Changing the side chains of a minibinder against a bacterial toxin

Target, a bacterial toxin: MAHFRIKATARSDLKGIAKFTEKTWGREQRNKYLAEFDQAFQRLAENNALGKTCDHIRAGYRGFPVGSHLVFYKIGNRDQIEIIRVLHKRMDVSSRRLKE

Starting minibinder: SMDFQELKKKLTKKQAEVVAEAMGIFLAEKDADLMEEEIRKEFKKKGLKISEELIENAVEVYESFL

The predicted pose of the binder on its target:
């Protein structure tokens, strides 16, 4: 079955997003938003070309929108995707912020 | 210290939306100065009433997420 890996940096991003969403919008909204991320990760694992290339920021990386965030990932060994960062779509993203 | 729900009670709905968005934008950046700058810019743009107490409270809540 199609699988994805969540790198420590992305896991940290998601943890911060979850805490923030819960404290500002409540537990139900947090759970809903986290489910949207999980569904997106599964879709990307099943079709790893869905995200837009972002070679202008970092070669080999792709971005995929989820709510107010962009999921940055790369296609790794045997076409398994690696979720690298989850950053707010209004953030000015640079190569350094995508460093693993 | 003040949490976001306590802060929200001191704000109009529109003010709270702008404050929450600013905190979210800069959550990964962990930079209270940039977050505050975003609040000031959006409040001015939208004609929302601002005070230094509001800013101080927002920074305090934001730092609790860091």
């Amino acid at each position: 079955m199609a699988h994805f890996r969540i790198k420590a940096t992305a896991r940290s991003d998601l943890k911060g997003i979850a805490k923030f969403t819960e404290k500002t919008w409540g537990r139900e909204q947090r759970n809903k938003y986290l489910a949207e991320f999980d569904q997106a990760f599964q879709r990307l694992a099943e079709n790893n070309a869905l995200g837009k290339t972002c070679d202008h920021i970092r070669a080999g990386y792709r971005g995929f929108p989820v709510g107010s965030h962009l999921v940055f990932y790369k296609i790794g060994n045997r076409d398994q995707i690696e979720i690298i960062r989850v950053l707010h779509k209004r953030m000015d993203v640079s190569s350094r912020r995508l460093k693993e | 210290s003040m949490d976001f729900q306590e802060l929200k009670k001191k704000l109009t709905k529109k003010q709270a939306e702008v404050v929450a968005e600013a905190m979210g934008i800069f959550l990964a950046e962990k930079d209270a100065d940039l977050m505050e700058e975003e609040i000031r810019k959006e409040f001015k743009k939208k004609g929302l009433k601002i005070s230094e107490e509001l800013i101080e409270n927002a920074v305090e809540v934001y730092e609790s997420f860091l």

All structures and outcomes here were computed rather than measured, each effect coming from a comparison of predicted interfaces.

Round 1. The changes A20G/E42K/F65R scored far below the starting design, which remained the parent. In that design, binder Ala20 lay against target Trp25, binder Phe65 rested on target Phe20 and Lys23, and binder Glu42 just reached target Arg90. The variant could not be placed reliably on the toxin. Replacing an aromatic ring with a charged group may have spoiled the packing, and lysine may have repelled the target arginine, but the three effects could not be separated.

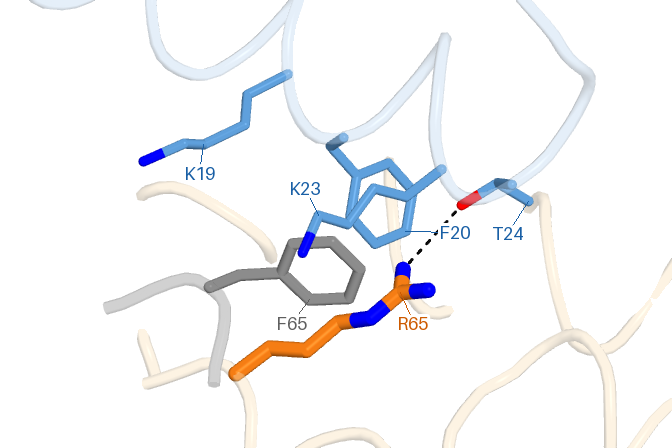
F65R is shown beside target Lys19, Phe20, Lys23 and Thr24, with the old side chain gray, the new one orange and target residues blue. Each close-up shows one of several predicted models, with close polar atoms joined by dashes; the text counts only contacts that most of the models share.

Round 2. A20Q/E21T/E38L came out behind the parent in the prediction and was dropped. Binder Glu21 in helix 2 and Glu38 in helix 3 had both formed salt bridges with target Arg90, which neither threonine nor leucine could do. No dependable complex emerged, so the loss of charge pairing was only a likely explanation, as was crowding of target Trp25 by the larger Gln20.

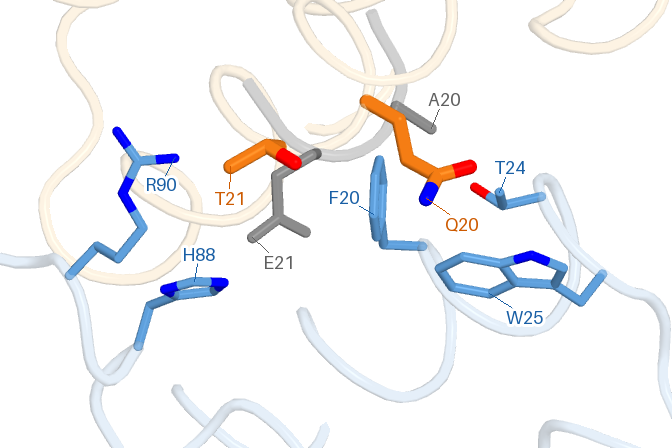
A20Q/E21T is shown with target Phe20, Thr24, Trp25, His88 and Arg90.

Round 3. F4T/G24M outperformed the parent in silico and took its place. Binder Gly24 in helix 2 had only grazed target Phe20 and His88, whereas methionine packed against both and also reached target Trp25 and His69. In helix 1, binder Thr4 kept the old contact with target Thr24 and added target Lys23. Elsewhere, binder Lys8 gained a hydrogen bond to the backbone of target Thr24, and binder Phe65 gained contact with target Lys19. A flexible, nonpolar side chain filling space among aromatic rings was a plausible source of the gain, although neither change was tested alone.

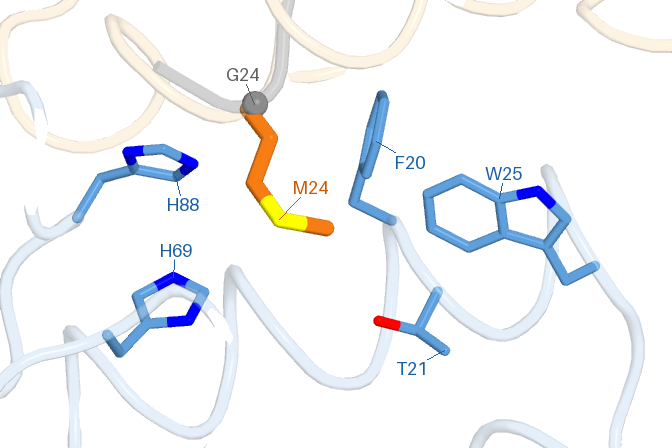
G24M is shown among target Phe20, Thr21, Trp25, His69 and His88.

Round 4. With E38S/F65I, the design fell far behind the new parent in the prediction. The changes removed the salt bridge from binder Glu38 to target Arg90 and the helix 4 ring that had covered target Lys19, Phe20 and Lys23. The variant's position on the toxin was uncertain. Isoleucine, though hydrophobic, may have been a poor substitute for a flat ring lying against another ring and two long lysine side chains.

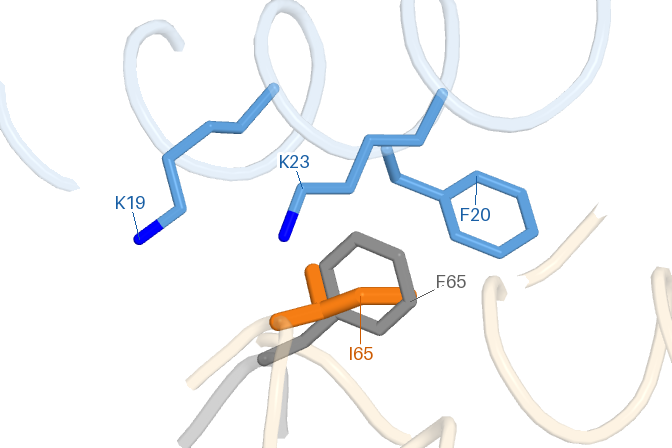
F65I is shown next to target Lys19, Phe20 and Lys23.

Round 5. A28E/F65M was expected to hurt binding greatly and was not kept. Binder Ala28 in helix 2 had lightly touched target Asp13, Arg85, Leu87 and Met91. Glutamate there might have been too large, or repelled by the aspartate despite the nearby arginine, while methionine gave up the aromatic packing of binder Phe65. Without a trustworthy model of the complex, either could have been responsible.

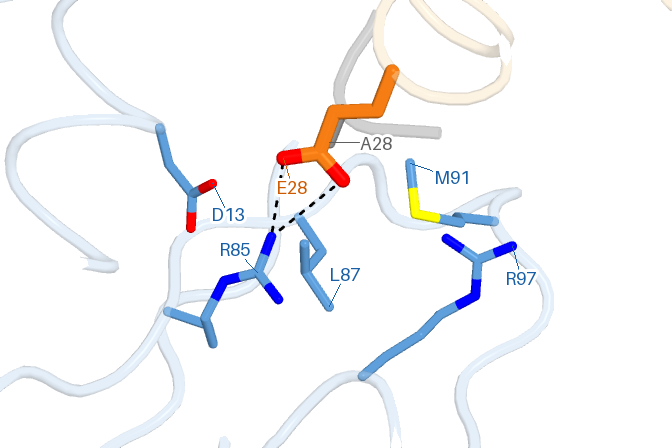
A28E is shown with target Asp13, Arg85, Leu87, Met91 and Arg97.

Round 6. The pair L27F/F65H scored far below the parent. Binder Leu27 in helix 2 had fitted against Gly16 and Phe20 of a target helix, and no convincing arrangement was found after the changes. Glycine lets a neighboring helix approach closely, so a rigid phenylalanine may have been hard to accommodate. Histidine preserved a ring at binder position 65, but a smaller and more polar one.

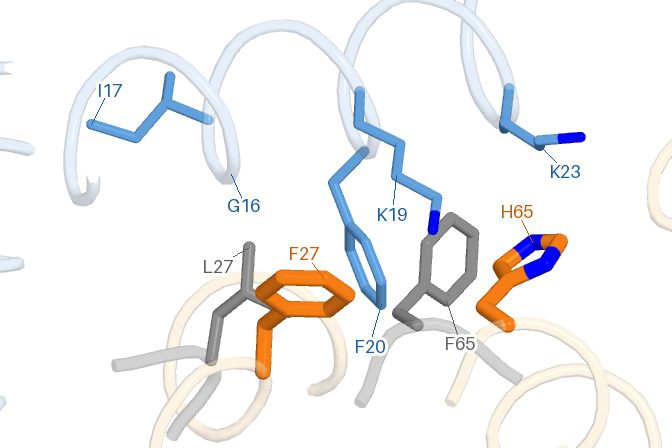
L27F/F65H is shown alongside target Gly16, Ile17, Lys19, Phe20 and Lys23.

Round 7. E21S/M24W/S64E underperformed by a wide margin in silico. In the parent, binder Glu21 formed a hydrogen bond with target His88, binder Met24 sat among the target's rings, and binder Ser64 brushed target Lys19. The variant had no reliable bound position. Tryptophan may have overfilled the space that methionine occupied, and serine may have been too short to maintain the hydrogen bond.

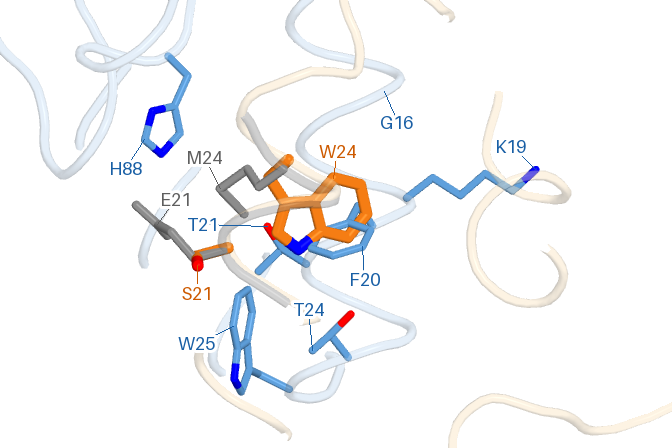
M24W/E21S is laid onto the parent's pose, with target Gly16, Lys19, Phe20, Thr21, Thr24, Trp25 and His88.

Round 8. A20R/M24I/F65Y also came out far behind in the prediction, leaving the round 3 parent in place. All three binder positions had packed against target Phe20, Trp25 or both, and their new contacts could not be established. Arginine brought bulk and charge to an alanine site, isoleucine branched close to the backbone and lacked methionine's reach, and tyrosine added a hydroxyl group. Any of these could have disturbed the fit.

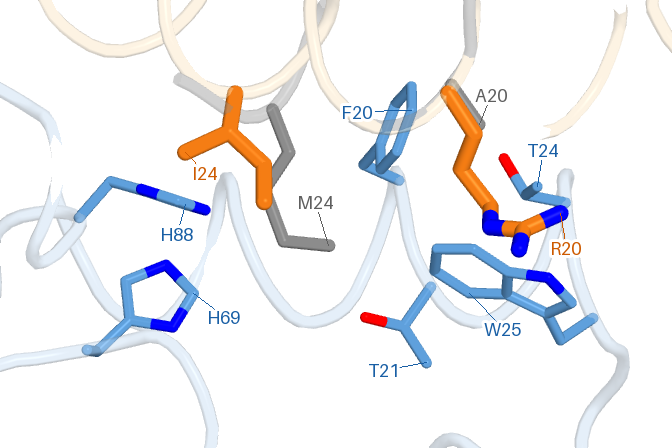
M24I/A20R is laid onto the parent's pose, with target Phe20, Thr21, Thr24, Trp25, His69 and His88.

Round 9. M23Q/I25M/E29V scored above the parent, and all three helix 2 changes were carried forward. Binder Gln23 lay against target Phe20, as methionine had. Binder Met25 retained isoleucine's contacts with target His88 and Arg90 and extended to target Met91. Binder Val29 also met that methionine, replacing a salt bridge to target Arg97. This suggested that nonpolar packing on the target loop was worth more than the lost charge pair, though no change was isolated.

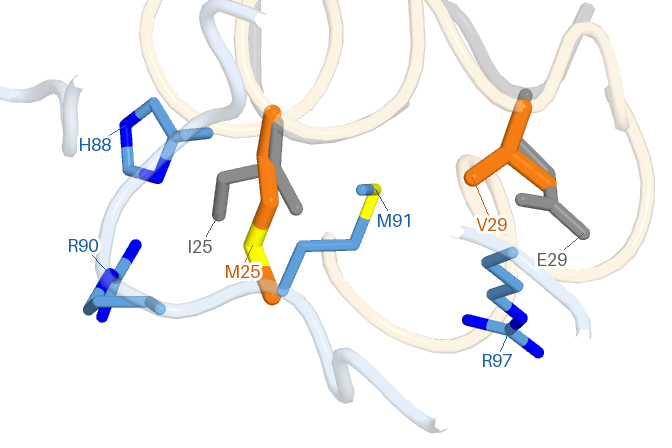
I25M/E29V is shown with target His88, Arg90, Met91 and Arg97.

Round 10. S1M/Q23M/M25I underperformed the new parent in silico. Binder residue 1 had no lasting contact with the toxin in either form, and residue 23 touched target Phe20 in both. The visible difference lay at binder position 25, where isoleucine held on to target His88 and Arg90 but lost Met91. That was consistent with an advantage for the longer methionine, although the other changes may have contributed.

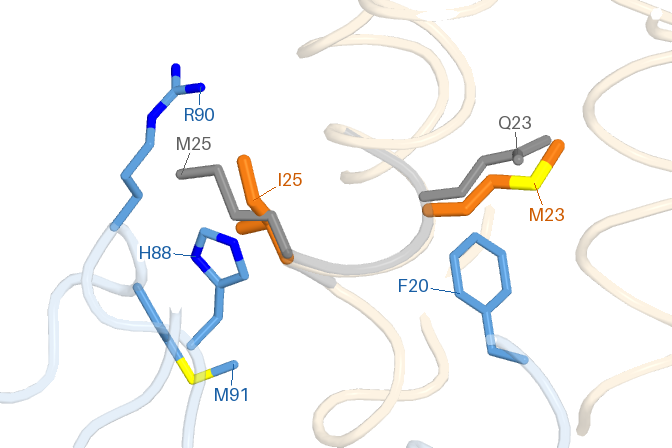
M25I/Q23M is shown beside target Phe20, His88, Arg90 and Met91.

Round 11. The changes V29E/I39V were expected to hurt and were discarded. Binder Glu29 recovered its salt bridge with target Arg97 and packed against it, but valine's contact with target Met91 disappeared. Binder position 39 in helix 3 made no consistent target contact before or after. The result again pointed toward a nonpolar residue at position 29, with the caveat that Val39 might have altered the binder's own packing.

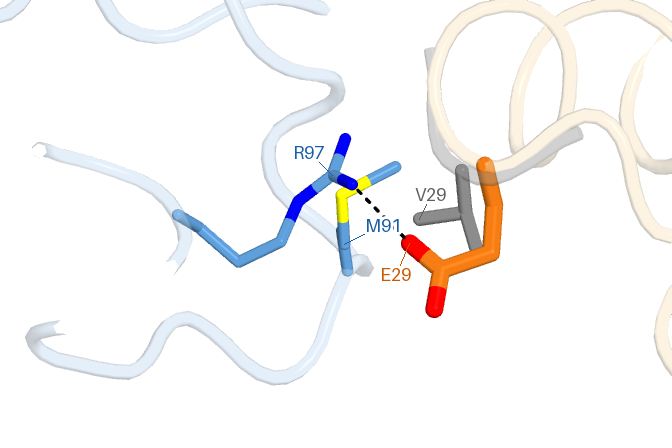
V29E is shown with target Met91 and Arg97.

Round 12. A22V/E56K came out ahead in the prediction and became the parent. Neither binder position 22 in helix 2 nor position 56 in helix 4 touched the toxin consistently, with the old side chains or the new, so the contacts did not explain the gain. An indirect effect on helix packing or overall charge was possible.

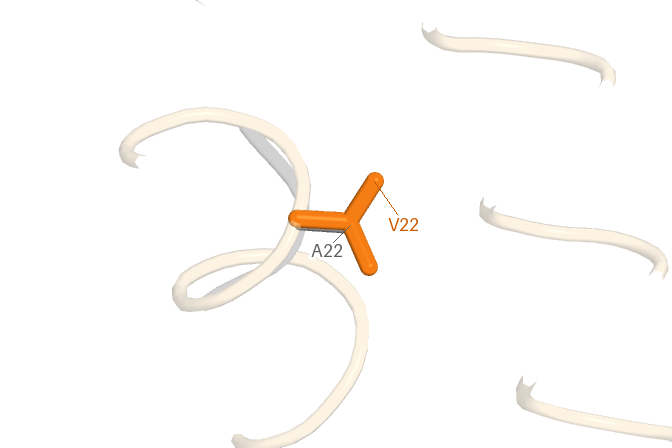
A22V is shown with no target residue close enough to be drawn.

Round 13. M25Q/F65Y scored below this parent. Binder Gln25 preserved the packing against target His88 and Arg90 and even added a hydrogen bond to the arginine's backbone, while binder Tyr65 covered target Lys19, Phe20 and Lys23 as before. Both changes made contact residues more polar, and the cost of removing water from those groups may have outweighed the new bond.

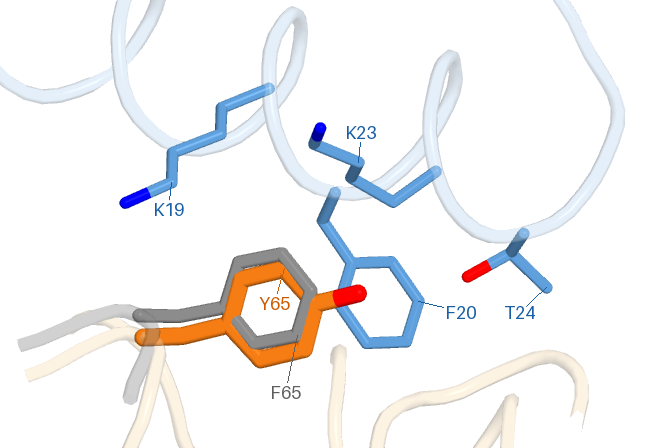
F65Y is shown against target Lys19, Phe20, Lys23 and Thr24.

Round 14. For A20I/L27E, the prediction put the variant far behind the parent. Binder Ala20 had rested on target Trp25 and binder Leu27 on target Phe20, and the altered binder could not be positioned with any certainty. A carboxylate was probably a poor partner for a nonpolar ring, and branched isoleucine may have needed more room than the tryptophan allowed.

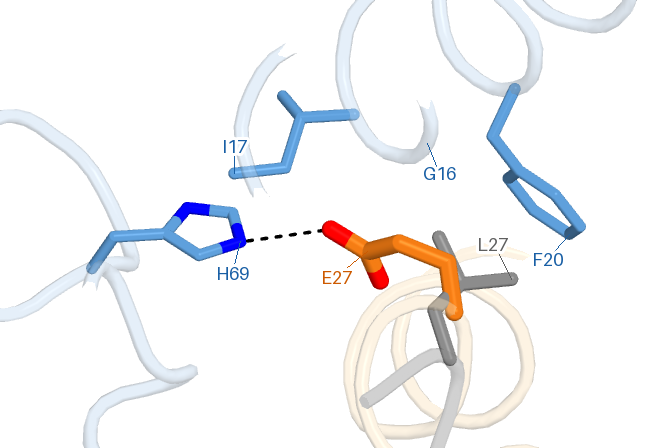
L27E is shown near target Gly16, Ile17, Phe20 and His69.

Round 15. L27Q/A28G underperformed severely in silico. It replaced the binder leucine facing target Phe20 with a polar amide and removed the methyl group that had skimmed target Asp13, Arg85 and Leu87. The resulting complex was too uncertain to interpret. Loss of hydrophobic contact was one possible cause, and glycine's tendency to destabilize a helix was another.

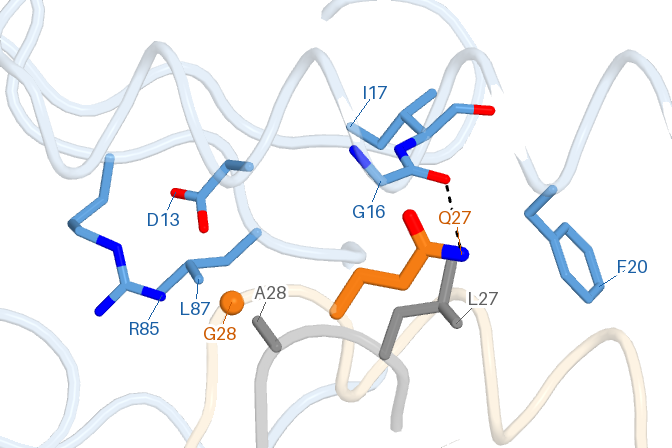
L27Q/A28G is shown with target Asp13, Gly16, Ile17, Phe20, Arg85 and Leu87.

Round 16. The combination E21Q/Q23A/S64P was expected to hurt greatly. Binder Glu21 lost the charge behind its salt bridge with target Arg90, and binder Gln23 lost most of the side chain that had met target Phe20. Binder Ser64 had made only marginal contact with target Lys19, but proline there could have distorted helix 4 immediately before Phe65. No reliable structure was available to distinguish these possibilities.

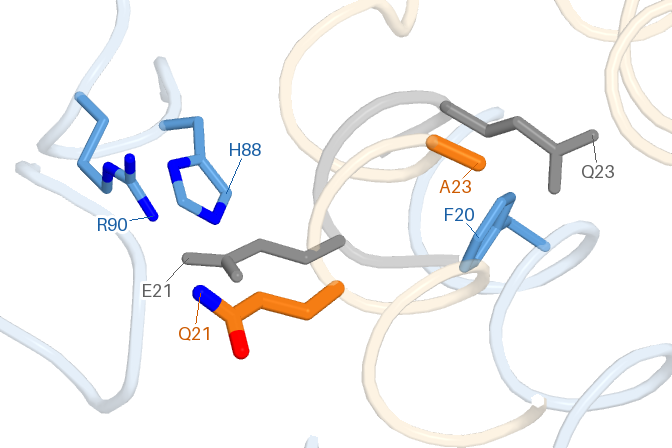
E21Q/Q23A is shown beside target Phe20, His88 and Arg90.

Round 17. A20T/L27V scored below the parent. Binder Thr20 touched target Phe20 as well as Trp25, and binder Val27 added target Gly16 and Ile17 to its contact with Phe20. Binder Glu21, Phe26 and Ala28 also gained packing against target His88, Met91 and Asp13, respectively. These added contacts did not account for the decline. Threonine and valine both branch at the beta carbon and favor helices less than the residues they replaced, which may have weakened helix 2.

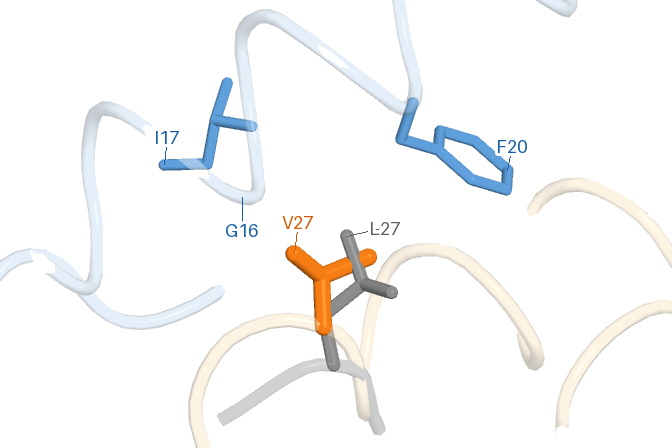
L27V is shown with target Gly16, Ile17 and Phe20.

Round 18. Q5S/F65W came out far behind the parent in the prediction. Binder Gln5 in helix 1 had formed a hydrogen bond with the backbone of target Lys23, whereas the shorter serine made no stable contact. Binder Trp65 still lay on target Lys19, Phe20 and Lys23, and binder Phe26 gained contact with target Met91. The lost hydrogen bond, a poorer fit of the larger ring, or both could have explained the drop.

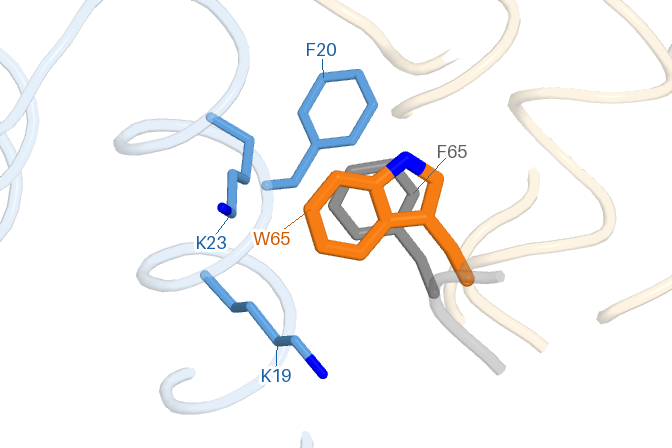
F65W is shown next to target Lys19, Phe20 and Lys23.

The best design was the parent established in round 12. It carried F4T/A22V/M23Q/G24M/I25M/E29V/E56K, scored far above the starting design and had a confidently predicted interface.

Final minibinder: SMDTQELKKKLTKKQAEVVAEVQMMFLAVKDADLMEEEIRKEFKKKGLKISEELIKNAVEVYESFL

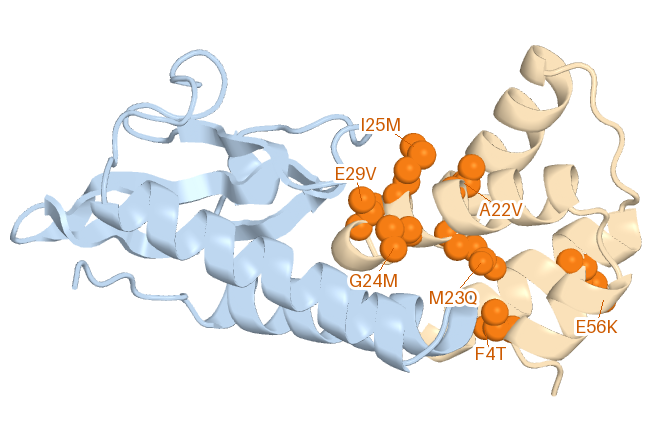
The whole final complex is shown with the target pale blue, the binder pale orange and the side chains that differ from the start as orange spheres.

The predictions favored a binder that surrounded target Phe20 with well-fitted, mostly nonpolar side chains. These were a flexible methionine at binder position 24, which also reached target His69 and His88, a leucine at 27, and a phenylalanine at 65, which also covered target Lys19 and Lys23. Glutamine was accepted at binder position 23, and a small alanine at 20 suited target Trp25. Toward target His88, Arg90 and Met91, the preferred designs offered methionine at 25 and valine at 29.

Polar contacts completed the favored interface. Binder Gln5 and Lys8 formed hydrogen bonds with the backbone of target Lys23 and Thr24, with binder Thr4 packed alongside. Binder Glu21 and Glu42 paired with target Arg90, although binder Lys45 left a like charge nearby.

Because changes always came in groups, the cautions for individual positions were inferences. The predictions argued against replacing binder Ala20, Leu27 or Phe65, even with similar residues, and against bulky or branched side chains at 24. They also disfavored removing the acid at 21, restoring it at 29, shortening Gln5, or putting glycine or proline into the helices that faced the toxin.